Engineer: How does a small protein grip a site made largely of loops, where charged and polar side chains would otherwise be satisfied by water? The target is a NodB homology domain-containing protein from Micrococcales, and the binder is a 63-residue minibinder.

Target sequence: MVAQRDAVLGATEAVWTDRLELTLQQRRELGRAQGVDCTVDRCVALTFDDGPGADTERLLKTLAEKHVTATFFLVGTNVEKRPDVVRDTAAGGHLLANHTWDHPQLTTLDDDEVRAELERTQEAITEASGETPTFLRPPYGDVDDRVRSVATRTGLQVILWNLDTLDWKTKDAAETRRRAVEGARPGSVVLMHDIHATTVDAVPGIIDDLRAEGYTLVTVDLLAP

Starting binder: QILSKEEMKELFRKDPEGLREYLIERFGPDGQIYFDNALEQYENNDGEVINADFHRILYHLKR

Analyst: It has to replace that water with complementary groups, which this binder supplies mainly from helices 3 and 4. All structures and changes in binding described here are computed rather than measured.

Engineer: What does N44W+R56L do to the starting binder?

Analyst: It is predicted to diminish binding greatly. Binder N44 rests against target A54, while binder R56 forms a salt bridge with target D50 and lies against H103 and Y140. The mutant has no reliable placement. Crowding by tryptophan or loss of the charge pair could be responsible.

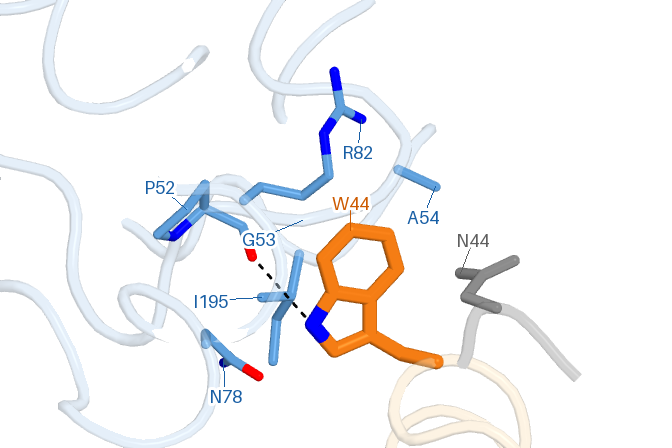
N44W is shown near target A54, R82 and I195, with the old side chain gray, the new one orange and target residues blue. Dashes in these pictures mark polar contacts in a single prediction; the text goes by what most predictions agree on, which may be fewer bonds.

Engineer: And N37E, in helix 3?

Analyst: That design is far less likely to bind, by the model. Binder N37 hydrogen-bonds to the target's W168 backbone and K171. No dependable pose emerges with glutamate, which could pair with lysine but is longer and lacks the amide's hydrogen-bond donor.

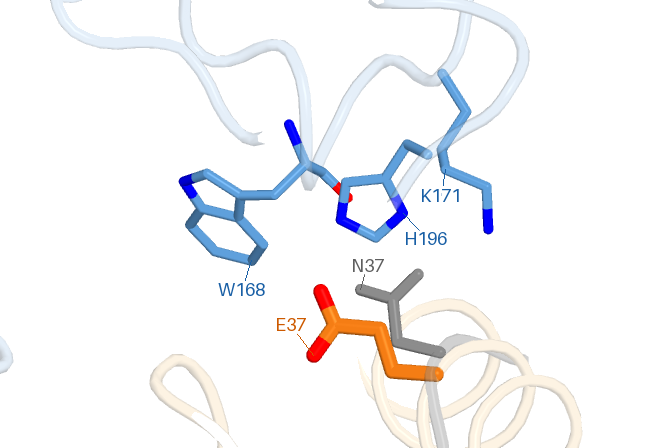
N37E is overlaid on the earlier pose beside target W168, K171 and H196.

Engineer: How does A52Y+H55R fare in helix 4?

Analyst: It is expected to hurt badly. Binder A52 sits against target H103, and binder H55 fits along target D102, H103 and P104. Larger side chains may not fit against this loop, though the model cannot place the mutant with confidence.

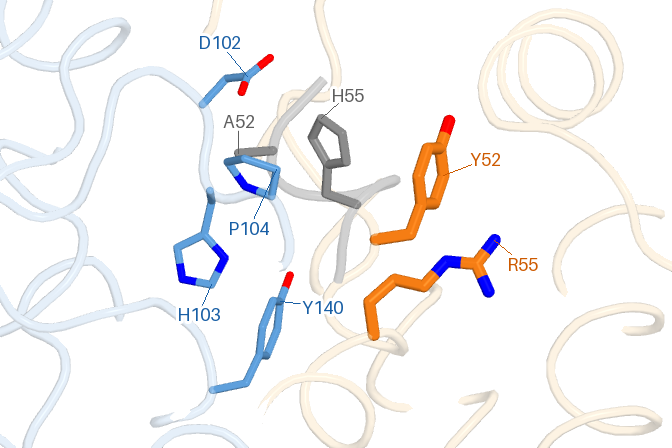
A52Y+H55R is overlaid on the earlier pose by target D102, H103, P104 and Y140.

Engineer: What about N37S?

Analyst: This is predicted to be very damaging, and the pose is uncertain. Serine can hydrogen-bond, but may be too short to bridge the target's W168 backbone and K171. Together with N37E, it suggests that both reach and amide chemistry matter.

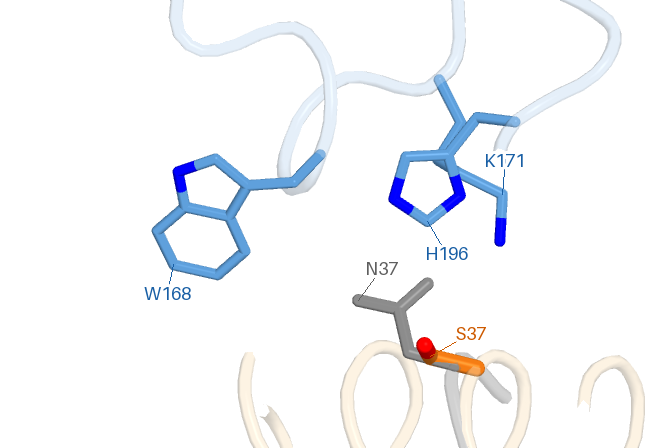
N37S is overlaid on the earlier pose near target W168, K171 and H196.

Engineer: What happens with K62S?

Analyst: The modelled interaction gets much stronger, and this design replaces the start as the incumbent, the best so far. Binder K62, in helix 4, has no persistent target contact, and serine only grazes target Q105. Elsewhere, binder E40 settles against target H196, while binder N45 loses its packing with target K81. These small shifts do not readily explain so large a gain.

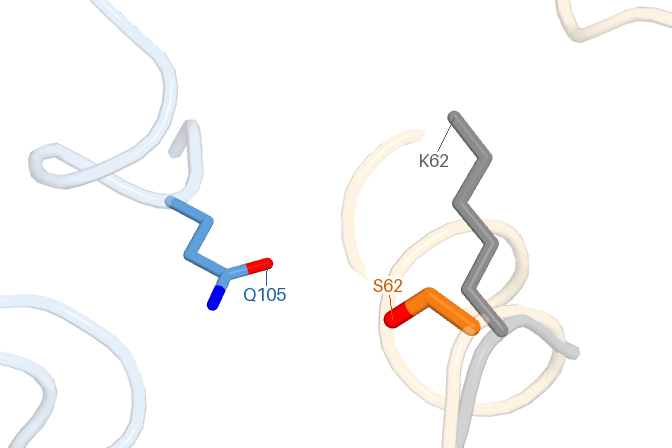
K62S is shown with target Q105.

Engineer: On that background, what does Y59F do?

Analyst: It is predicted to diminish binding sharply. In helix 4, either ring lies against target Q105 and Y140. The missing hydroxyl appears to matter, but the contacts do not show why.

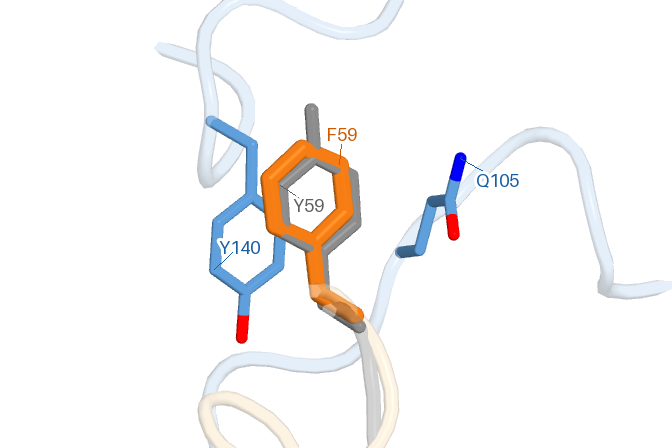
Y59F is shown beside target Q105 and Y140.

Engineer: And R56A?

Analyst: It is expected to hurt. Alanine keeps the backbone hydrogen bond and packing with target Y140, but gives up the salt bridge to target D50 and the contact with H103. Binder A52 picks up contact with that histidine, apparently too little to replace a long, positive side chain.

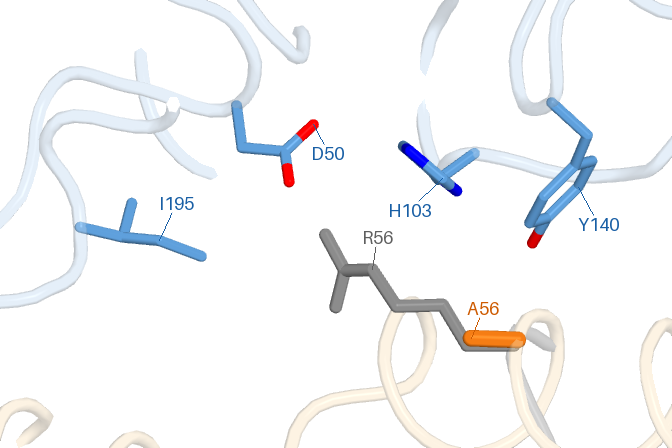
R56A is shown among target D50, H103 and Y140.

Engineer: How does I50L+H55N compare with the incumbent?

Analyst: The pair is predicted to boost binding and is carried forward with K62S. Binder N55 keeps histidine's contacts with target H103, P104 and Y140, and hydrogen-bonds to the D102 backbone. In the binder's loop, I50 brushes target K81, whereas L50 also brushes N78. Binder H60 gains packing against target W168 and binder N45 regains it against K81, although binder R56 loses it against Y140. A compact amide may suit the target's loop backbone, but neither mutation can be credited alone.

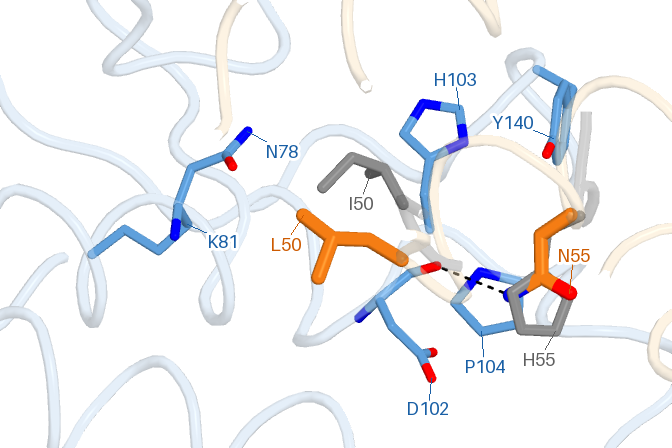
I50L+H55N is shown with target N78, K81, D102, H103, P104 and Y140.

Engineer: What follows from E48D+N55M?

Analyst: By the model, the design is much less likely to bind, and its placement is unresolved. Binder E48, in the loop, forms a salt bridge with target K81, and aspartate shortens its reach. Methionine cannot reproduce the amide's hydrogen bond to the target's D102 backbone. Either change could contribute.

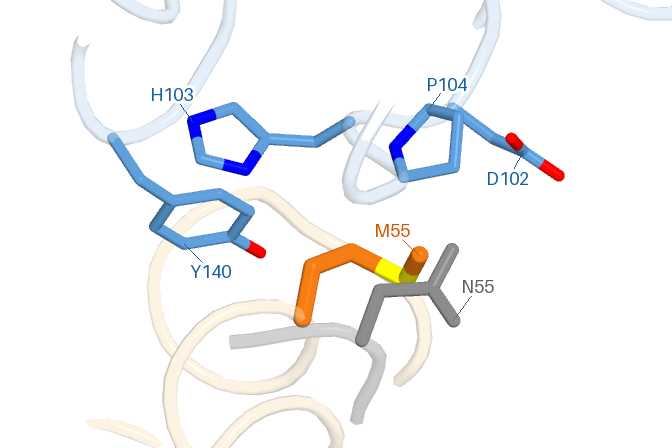
N55M is overlaid on the earlier pose alongside target D102, H103, P104 and Y140.

Engineer: And Y34M+Q41E, in helix 3?

Analyst: The modelled interaction gets far weaker. Binder Y34 leans on target W168, and binder Q41 hydrogen-bonds to the backbone of target I195. Losing an aromatic ring and an amide donor could undo both contacts, but there is no trustworthy mutant pose to inspect.

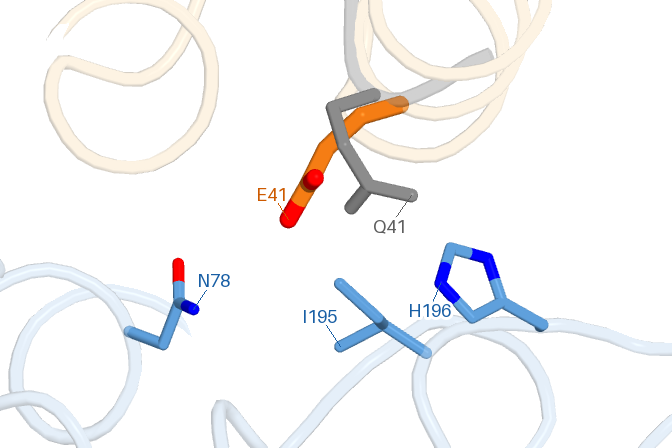
Q41E is shown near target N78, I195 and H196.

Engineer: What is the prediction for N37W+N45Y?

Analyst: It is expected to hurt severely, with no convincing bound arrangement. Bulky rings replace the binder amides that hydrogen-bond to target W168 and K171 from position 37, and to target R82 from loop position 45. This fits the other substitutions of N37, without separating the two effects.

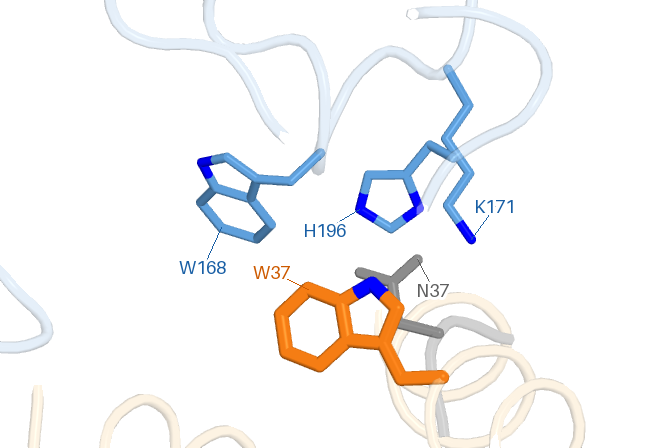
N37W is shown beside target W168, K171 and H196.

Engineer: How about I33A+N45D?

Analyst: That is predicted to be highly damaging. In helix 3, alanine scarcely reaches target K169, where isoleucine packs. Binder D45 gains a salt bridge with target K81 but lacks the hydrogen bond to R82. Binder E40 also comes close to the like-charged target D55, and binder N51 loses its hydrogen bond to target D102. The new charge pair seems unable to offset these costs.

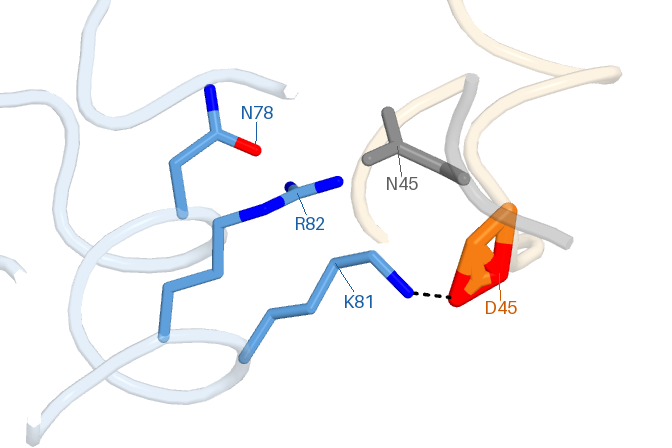
N45D is shown with target N78, K81 and R82.

Engineer: What does N45T do on its own?

Analyst: It makes the design far less likely to bind, by the model. Threonine stays against target K81 but loses the hydrogen bond to R82, and binder E40 no longer packs against target H196. As with aspartate, this suggests that asparagine's link to target R82 helps position the binder.

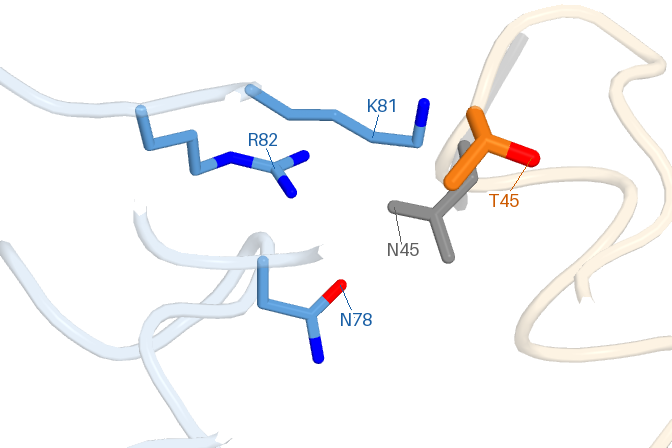
N45T is shown near target N78, K81 and R82.

Engineer: And A38V+R63Q?

Analyst: This pair is predicted to be advantageous, and the design becomes the incumbent. Position 38, in helix 3, makes no lasting target contact with either side chain. At the binder's terminus, glutamine loses arginine's glancing contact with target Q105. Binder R56 regains packing with target Y140, while binder A52 loses it with D102. The benefit may be indirect, and the contacts leave it unexplained.

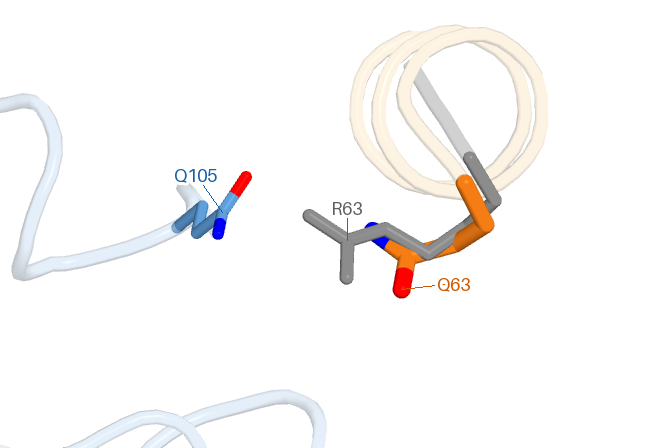
R63Q is shown with target Q105.

Engineer: How does E40R+E48D fare?

Analyst: It is predicted to diminish binding greatly. Binder E40, in helix 3, forms a salt bridge with target K171 and a hydrogen bond with H196. Arginine instead bonds to the target's I195 backbone, while binder N37 and Q41 lose their hydrogen bonds to the target backbone. Binder D48 forms a salt bridge with target K81, which E48 only skims in the incumbent. The charge reversal is therefore the likelier cause, though it is not isolated.

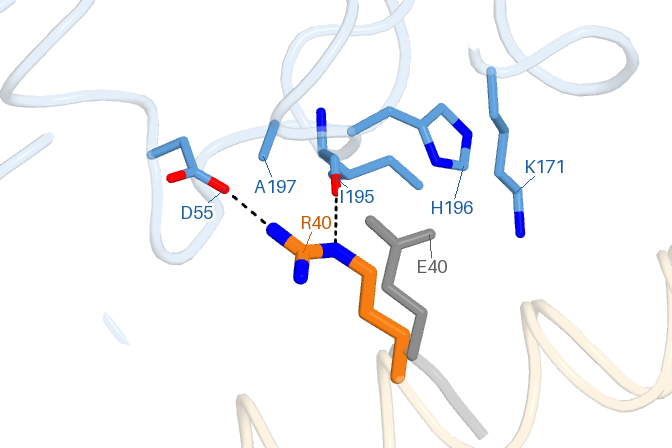
E40R is shown among target D55, K171, I195 and H196.

Engineer: Which design is best overall?

Analyst: The one carrying A38V+I50L+H55N+K62S+R63Q. By the model it is far more likely to bind than the start, and its interface is confidently predicted.

Its sequence is: QILSKEEMKELFRKDPEGLREYLIERFGPDGQIYFDNVLEQYENNDGEVLNADFNRILYHLSQ

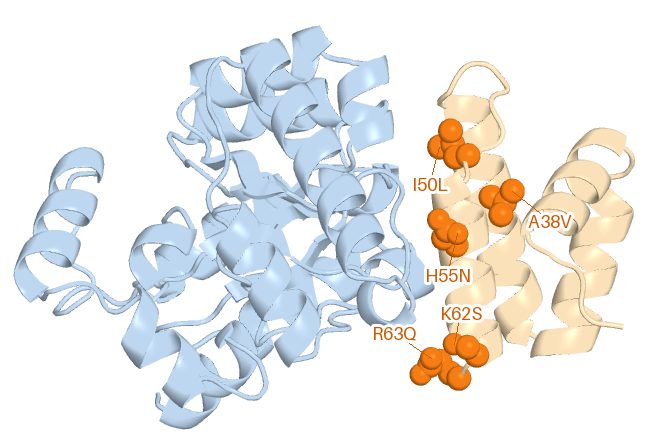
The whole final complex shows the target in pale blue and the binder in pale orange, with side chains that differ from the start as orange spheres.

Engineer: What does this target want from a binder?

Analyst: The predictions favor polar side chains of matching reach and charge. In binder helix 3 and the following loop, that means amides at N37 and Q41 for the target backbone, an acid at E40 for target K171 and H196, and asparagine at 45 for target R82. In helix 4, they favor a compact amide at 55 beside target D102, arginine at 56 for target D50, and tyrosine over phenylalanine at 59. Around these, binder D30 and I33 meet target K169, and binder Y34 and H60 lie against target W168.

The predicted gains come mostly with mutations at or beyond the interface's edge, most clearly serine for lysine at binder position 62. Within the interface, the predictions argue against replacing small residues with bulky rings, turning amides into acids, and removing or reversing the charges that face target D50 and K171.